# Reshaping a nanobody against a CARD domain-containing protein

The starting design is a nanobody (VHH), modelled with its CDR loops and part of its framework against a largely helical surface of a CARD domain-containing protein from Oryzias melastigma.

Target sequence: MKDHEQQNSSLHTEKLRRKRLAFIEKVSHPTLNTLLLKMCQCGVITSSEEENIRAENHRSERARLLWDTVTNKGASSILIEKLKDEDEFCFEYLILNCSQF

Starting nanobody: QVQLVESGGGLVQAGGSLRLSCTASGYISSFNILAWYRQAPGKERELVAAIFKNGITEYADSVKGRFTISRDNTKNTVSLQMDSLKPEDTAVYYCNALRINRARASANEFWGQGTQVTVSS

Structure prediction before any mutation:
Amino acid sequence: MKDHEQQNSSLHTEKLRRKRLAFIEKVSHPTLNTLLLKMCQCGVITSSEEENIRAENHRSERARLLWDTVTNKGASSILIEKLKDEDEFCFEYLILNCSQF
Amino acid sequence: QVQLVESGGGLVQAGGSLRLSCTASGYISSFNILAWYRQAPGKERELVAAIFKNGITEYADSVKGRFTISRDNTKNTVSLQMDSLKPEDTAVYYCNALRINRARASANEFWGQGTQVTVSS
């Protein structure tokens, strides 16, 4: 195991964690609902997962569930790509909060 | 190559004011985000304020209502007005500019060398 690979993996994990925090902080309810629909439409999440996430009434909890569900499937890049088109401010805020590395 | 140069730092009494300026060698209108960060001795660098190309601003909770970030594209400057200064605001302040690559979801970052702000009690 090389130090560069371990160090790079830690950096990637930290950037994802910062993006997660920024997403939860800034994503709006309307953007969340659109992203939920798009993640289900493109097959990243199931209809059952969409129902569970939509059942969460609090914005920040819904955001956390969506992000974690998508990330557990290794599809965070797809979510961020859709966010870029739906809410450019939230997207740029994510970039700001992980750019320090 | 973009250079960012800060000015306006110094020593000030608590309750006083300072205005920091940052001048870029290229056009600041080319950046998506302009920001000020600060770093106190023994602490991690932290975001103080950011201004987005569309004019939206963001502030750290600790400075909300006391600090104001502004941009003047004509003078090619970004500024931080700091009012009601406290000893806890003592730090080196850094100008920061981001040019976002939308396709890669990443940014090129540019940093100034920093300017010292010291708030005495």

Numbering runs sequentially along each chain rather than following an antibody scheme. Every structure and every change in binding described here is computed, not measured.

In CDR2, Phe52 lies against target Phe89, Glu92 and Tyr93, Ile56 touches target Phe89, and Glu58 forms a salt bridge with target Lys26. Ile33 of CDR1, with Leu98 and Ile100 of CDR3, covers the target's Glu92, Ile95 and Leu96. Further along CDR3, Arg102 pairs with target Asp85 and Glu88, while Glu109 rests on target Ser99.

Each design is made from, and compared with, the best so far, called the parent sequence.

## Glu109→Tyr

Glu109→Tyr is predicted to be very harmful. The glutamate leans on target Ser99, but with tyrosine the nanobody has no reliable placement, so contacts cannot tell us why. The starting design remains the parent sequence.

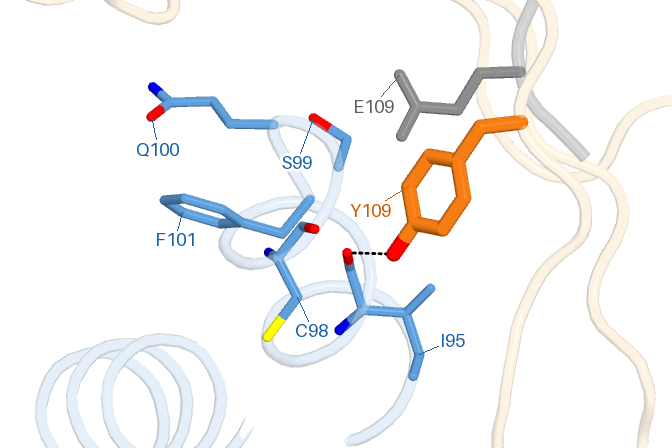
Glu109→Tyr near target Ile95 and Cys98 to Phe101, with the old side chain gray, the new one orange and target residues blue. Each close-up shows one of several predicted models, with close polar atoms joined by dashes; a bond that most other predictions lack is treated as absent in the text.

## Ile33→Val, Phe52→Glu, Arg102→Lys and Ala107→Val

Together, these mutations are predicted to be severely harmful, and are dropped. No dependable complex emerges. Phe52→Glu is a plausible culprit, putting an acid where a ring meets target Phe89, Glu92 and Tyr93, although Ile33 and Arg102 also give up established contacts to shorter side chains.

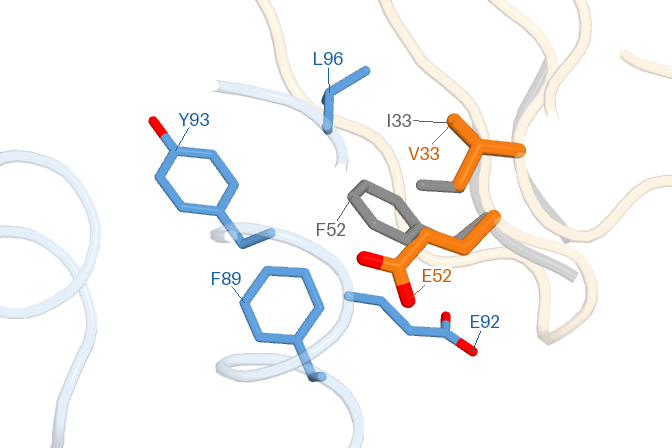
Phe52→Glu and Ile33→Val, overlaid on the earlier pose, with target Phe89, Glu92, Tyr93 and Leu96.

## Asn54→Lys, Ser106→Asp and Glu109→Tyr

This combination is predicted to be helpful and becomes the parent sequence. Where Asn54 has no steady partner, Lys54 forms a salt bridge with target Glu88. Tyr109 hydrogen-bonds to the backbone of target Ile95 and lies against Cys98 and Ser99, and the binder's Asn96 gains a hydrogen bond to that serine. Asp106, like Ser106, only grazes target Ile95.

The same tyrosine fares badly alone, so its value evidently depends on one or both companions.

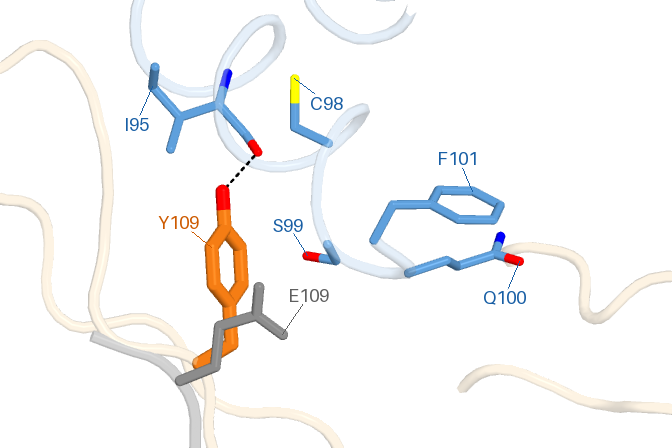
Glu109→Tyr beside target Ile95, Cys98, Ser99, Gln100 and Phe101.

## Ala107→Glu

The prediction for Ala107→Glu is that it is very harmful, and alanine stays. The glutamate presses on target Ile95, which alanine merely brushes. Despite some new contacts elsewhere, Leu98 loses target Leu96, Ile100 loses Glu92 and Arg102 loses Asp85. A charge forced against a hydrophobic side chain may be unsettling CDR3.

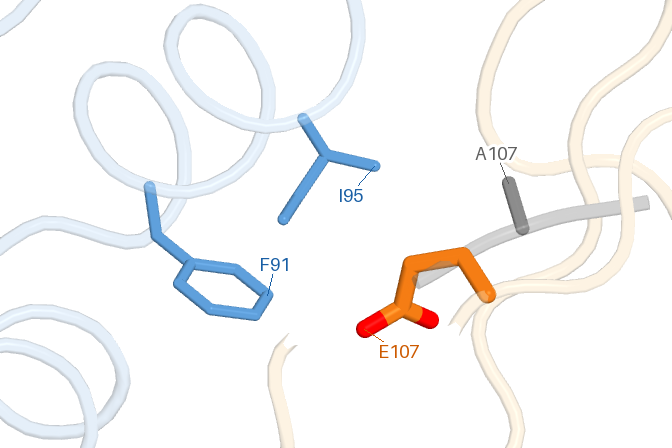
Ala107→Glu with target Phe91 and Ile95.

## Ile33→Leu, Leu98→Ile, Ile100→His and Tyr109→Trp

These four are predicted to be strongly harmful as a set and go no further. The model cannot place the nanobody with confidence. All alter side chains fitted around target Glu92, Ile95 and Leu96, where even conservative changes of shape could matter, but none can be singled out.

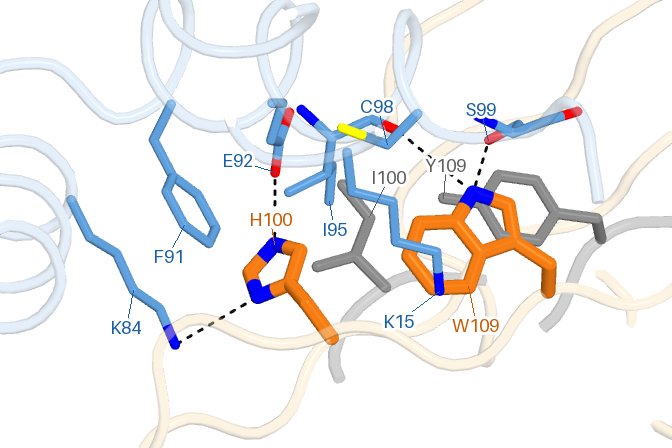
Ile100→His and Tyr109→Trp amid target Lys15, Lys84, Phe91, Glu92, Ile95, Cys98 and Ser99.

## Phe52→Asp

Alone, Phe52→Asp is predicted to be very harmful, so the phenylalanine is retained. The pose becomes uncertain. Aspartate probably cannot replace the ring's contact with target Phe89 and Tyr93, and it brings negative charge close to target Glu92.

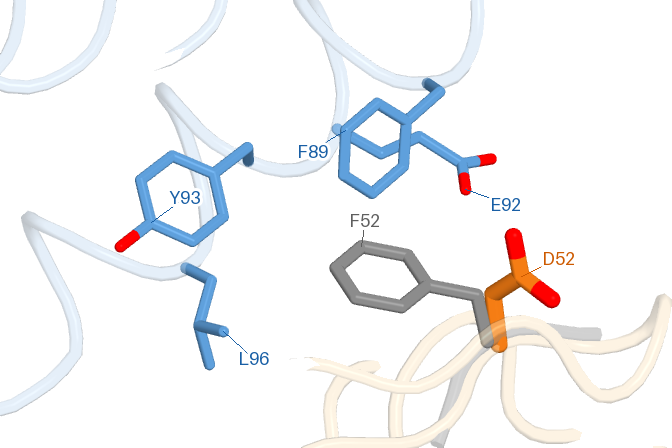
Phe52→Asp, superposed on the earlier pose, with target Phe89, Glu92, Tyr93 and Leu96.

## Arg102→Tyr

Arg102→Tyr is predicted to be helpful and enters the parent sequence. The arginine's salt bridges to target Asp85 and Glu88 go, as does its backbone hydrogen bond to Lys84. Instead, the tyrosine nestles among target Lys84, Glu88, Phe91 and Glu92, hydrogen-bonding to the last. Filling this space with a ring appears to be worth more than pairing charges.

Framework contacts shift too, with Trp111 engaging target Gln100 and Arg45 moving from there to Phe101.

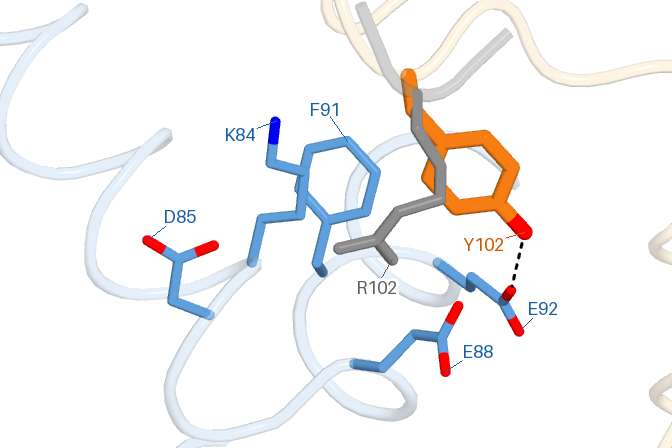
Arg102→Tyr among target Lys84, Asp85, Glu88, Phe91 and Glu92.

## Phe52→Leu, Asp106→Thr and Ala107→Leu

The trio is predicted to be highly harmful and is discarded. No trustworthy pose remains to inspect. The design removes the ring facing target Phe89, adds bulk beside target Ile95, and removes the charge of Asp106, which in this parent sequence pairs with target Lys15. Any of these could contribute.

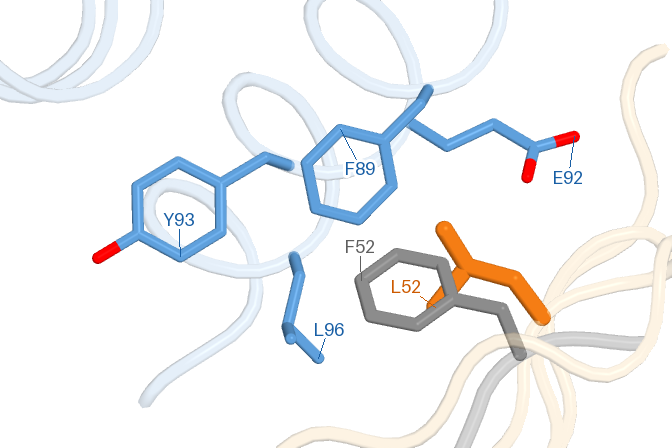
Phe52→Leu facing target Phe89, Glu92, Tyr93 and Leu96.

## Ile56→Asn

Ile56→Asn is predicted to be harmless, though it brings no clear gain and is not adopted here. Asparagine touches target Phe89 just as isoleucine does, suggesting that this contact does not require a hydrophobic side chain.

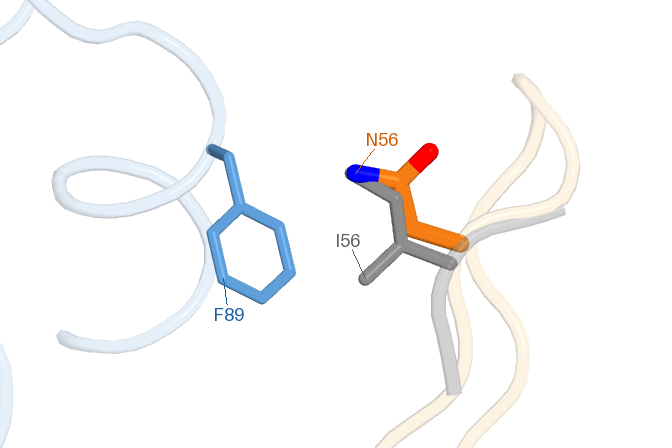
Ile56→Asn next to target Phe89.

## Ile56→Asp, Asn96→Ile, Ala107→Trp and Tyr109→His

Combined, these are predicted to be very harmful, leaving the parent sequence unchanged. Asp56 still touches target Phe89. Trp107 spreads over target Ile95, Cys98 and Ser99, the surface Tyr109 otherwise occupies, while Ile96 and His109 meet target Phe101 and lose the hydrogen bonds made at those positions. Framework Tyr37 and Leu47 both lose target Leu96. The new contacts seem a poor exchange for the old.

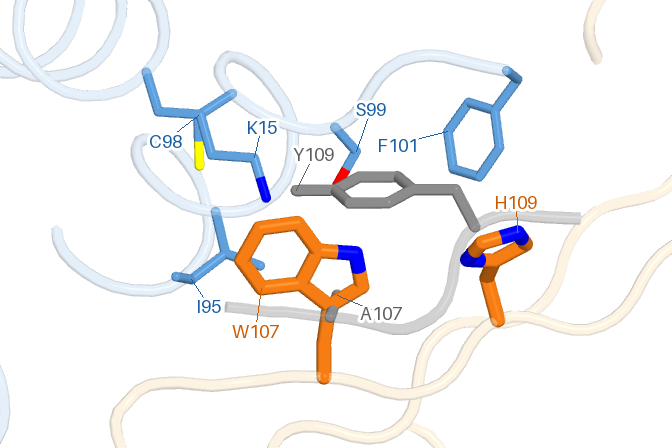
Ala107→Trp and Tyr109→His with target Lys15, Ile95, Cys98, Ser99 and Phe101.

## Phe31→Leu

In CDR1, Phe31→Leu is predicted to be essentially neutral and is not kept. Neither side chain has a steady target contact. Ile100 slips off target Ile95, at no evident cost.

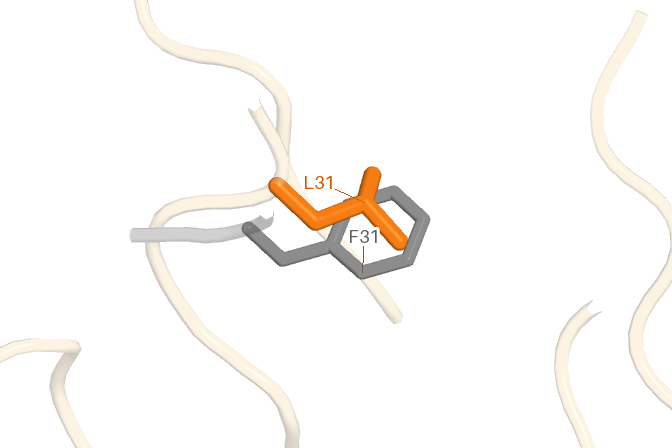
Phe31→Leu, with no target residue near enough to draw.

## Phe52→His, Ile56→Tyr, Leu98→Tyr and Tyr102→Val

This set is predicted to be severely harmful and is set aside. The nanobody's position becomes unclear. Valine presumably cannot span the space between target Lys84 and Glu92, but the design also alters the contacts with target Phe89, Ile95 and Leu96, so the cause is unresolved.

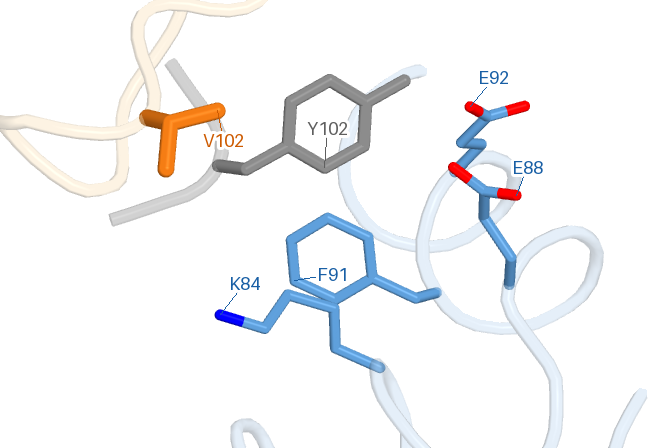
Tyr102→Val, laid onto the earlier pose, with target Lys84, Glu88, Phe91 and Glu92.

## Tyr109→Phe

Tyr109→Phe, which removes only a hydroxyl, is predicted to be harmful, and tyrosine stays. The hydrogen bond to the backbone of target Ile95 disappears, and the ring leaves Ile95 and Cys98, keeping only Ser99. Framework Tyr37 also loses its hold on target Leu96 and Ser99. In this parent sequence, the hydroxyl seems to locate the ring and steady its surroundings.

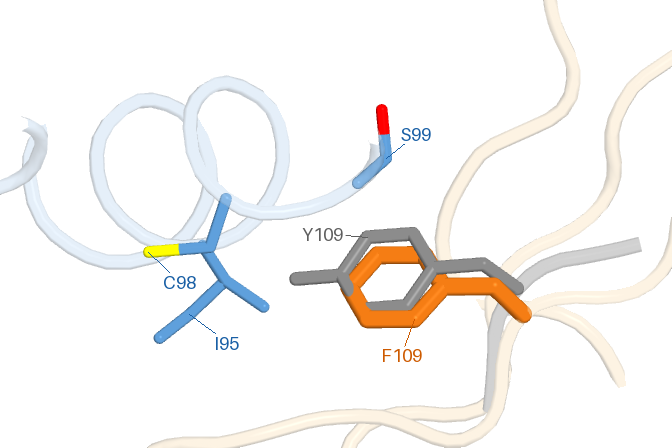
Tyr109→Phe alongside target Ile95, Cys98 and Ser99.

## Lys54→Asp, Asn96→Tyr and Tyr109→His

Predicted to be very harmful together, these mutations are not carried forward. There is no settled pose to read. Asp54 may repel target Glu88, the lysine's partner, while the other changes replace side chains that hydrogen-bond to target Ser99 and Ile95.

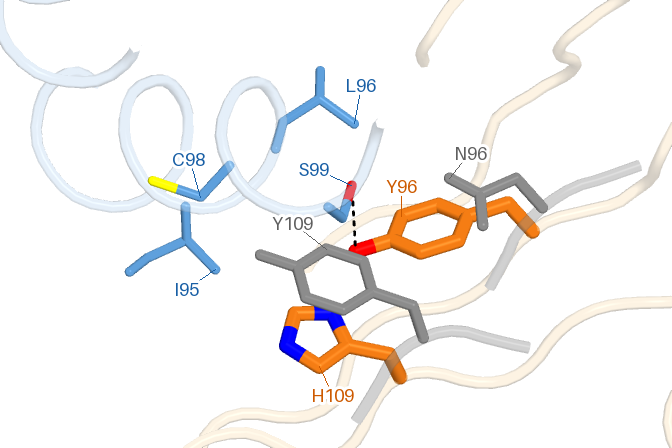
Tyr109→His and Asn96→Tyr near target Ile95, Leu96, Cys98 and Ser99.

## Tyr102→Asn

Tyr102→Asn is predicted to be strongly harmful, so Tyr102 remains. Asparagine hydrogen-bonds to target Lys84 but abandons Glu88, Phe91 and Glu92, and the framework contacts of Arg45 and Trp111 with target Phe101 and Gln100 go too. Polar bonding alone apparently cannot replace the ring's broad coverage.

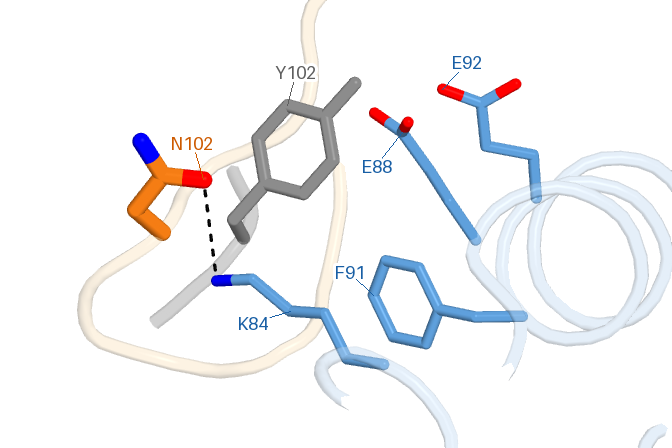
Tyr102→Asn with target Lys84, Glu88, Phe91 and Glu92.

## Ile28→Leu, Leu34→Val, Ile56→Asn and Arg104→Ser

These four are predicted to be helpful, giving a new parent sequence. Asn56 keeps the contact with target Phe89, and the other positions have no steady target contact before or after. The contacts therefore do not explain the gain. Since Ile56→Asn alone is neutral, an indirect effect involving the others, perhaps on loop shape, is possible.

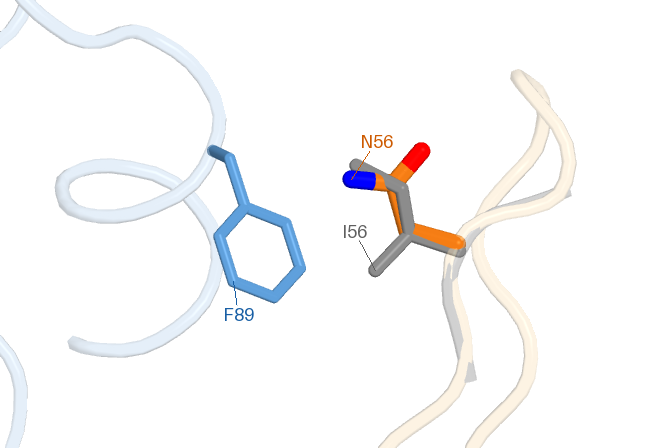
Ile56→Asn against target Phe89.

## Ile33→Leu, Glu58→Gln and Tyr102→Asp

This design's mutations are predicted to be very harmful and are rejected. The complex is too uncertain to interpret. Asp102 would put a short acid near target Glu88 and Glu92, a likely liability, but the design also removes the charge facing target Lys26 and reshapes the contact with Leu96.

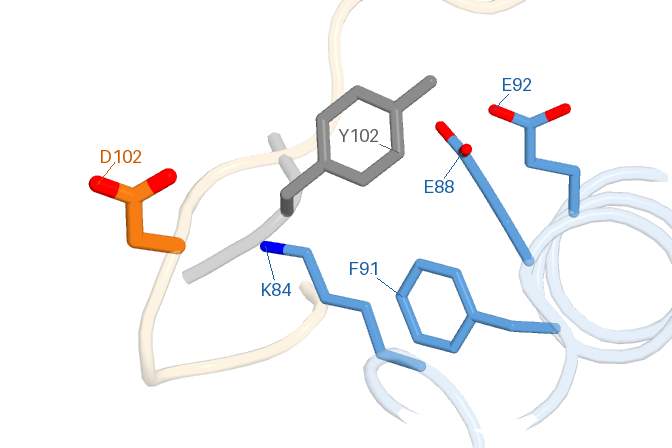
Tyr102→Asp amid target Lys84, Glu88, Phe91 and Glu92.

## Glu58→Gln, Asp106→Arg and Tyr109→Asp

Taken together, these are predicted to be highly harmful, and the parent sequence stands. Gln58 stays against target Phe89 and Tyr93, but its link to Lys26 becomes a hydrogen bond instead of a salt bridge. Arg106 loses target Lys15, as expected of like charges, and Asp109 finds no steady partner. Tyr37 and Leu47 lose target Leu96. The losses may well accumulate.

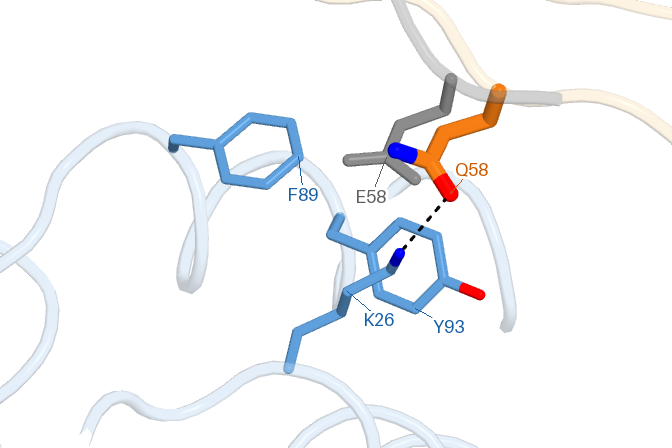
Glu58→Gln with target Lys26, Phe89 and Tyr93.

## Lys54→Arg, Glu58→Ile and Asn96→Lys

The three mutations are predicted to be harmful and are not retained. Arg54 preserves the salt bridge to target Glu88, and Lys96 still hydrogen-bonds to target Ser99. Ile58 keeps target Phe89 and Tyr93 but cannot pair with Lys26. That may explain the decline, although Tyr37 also loses target Leu96 and Ser99, and Leu98 loses Ile95.

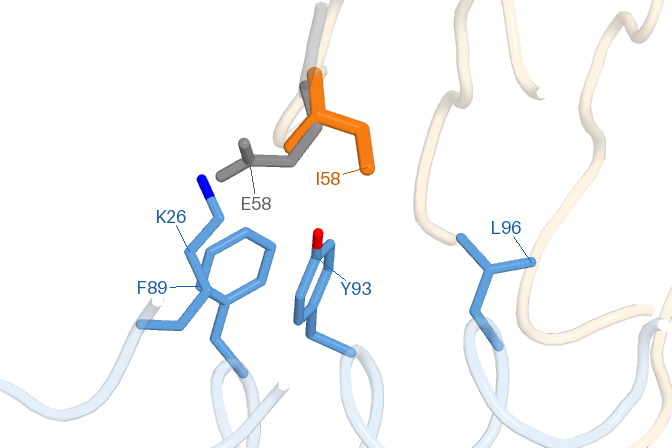
Glu58→Ile near target Lys26, Phe89, Tyr93 and Leu96.

## The resulting design

The best design carries Ile28→Leu, Leu34→Val, Asn54→Lys, Ile56→Asn, Arg102→Tyr, Arg104→Ser, Ser106→Asp and Glu109→Tyr. It is predicted to bind far better than the start, with a confidently modelled interface.

Final nanobody: QVQLVESGGGLVQAGGSLRLSCTASGYLSSFNIVAWYRQAPGKERELVAAIFKKGNTEYADSVKGRFTISRDNTKNTVSLQMDSLKPEDTAVYYCNALRINYASADANYFWGQGTQVTVSS

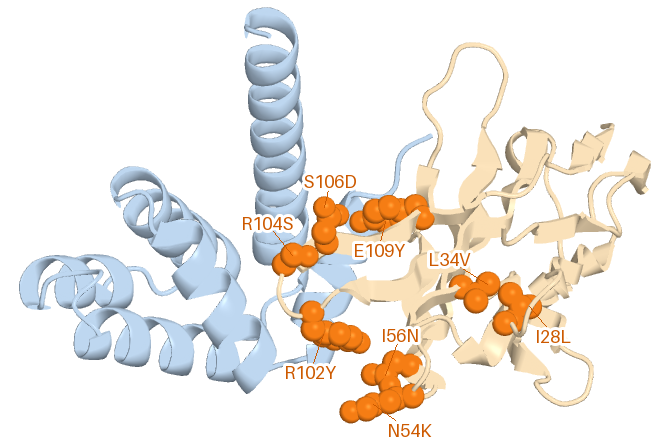
The whole final complex, target pale blue and binder pale orange, with side chains that differ from the start as orange spheres.

## What this target wants from a binder

The predictions favor close coverage of the target's helical face from Glu88 to Leu96. On the binder, that means phenylalanine at 52 against target Phe89 and Glu92, and tyrosine at 102 filling the space beside target Phe91. Aliphatic Ile33, Leu98 and Ile100 complete this surface, though none is tested alone.

Toward the target's C-terminus, the modelled interface uses hydrogen bonds from binder Tyr109, Tyr37, Asn96 and Trp111. Tyr109 does better with its hydroxyl, but is favored only in a context that includes Lys54 and Asp106.

Around the edge, the favored designs match charges, with Lys54 facing target Glu88, Glu58 facing Lys26 and Asp106 facing Lys15. The evidence for these comes only from combined mutations.

Binder positions 31 and 56 tolerate some change. The predictions argue against an acid at 52, a short side chain at 102, and replacing the small Ala107 with anything charged or, less certainly, bulky.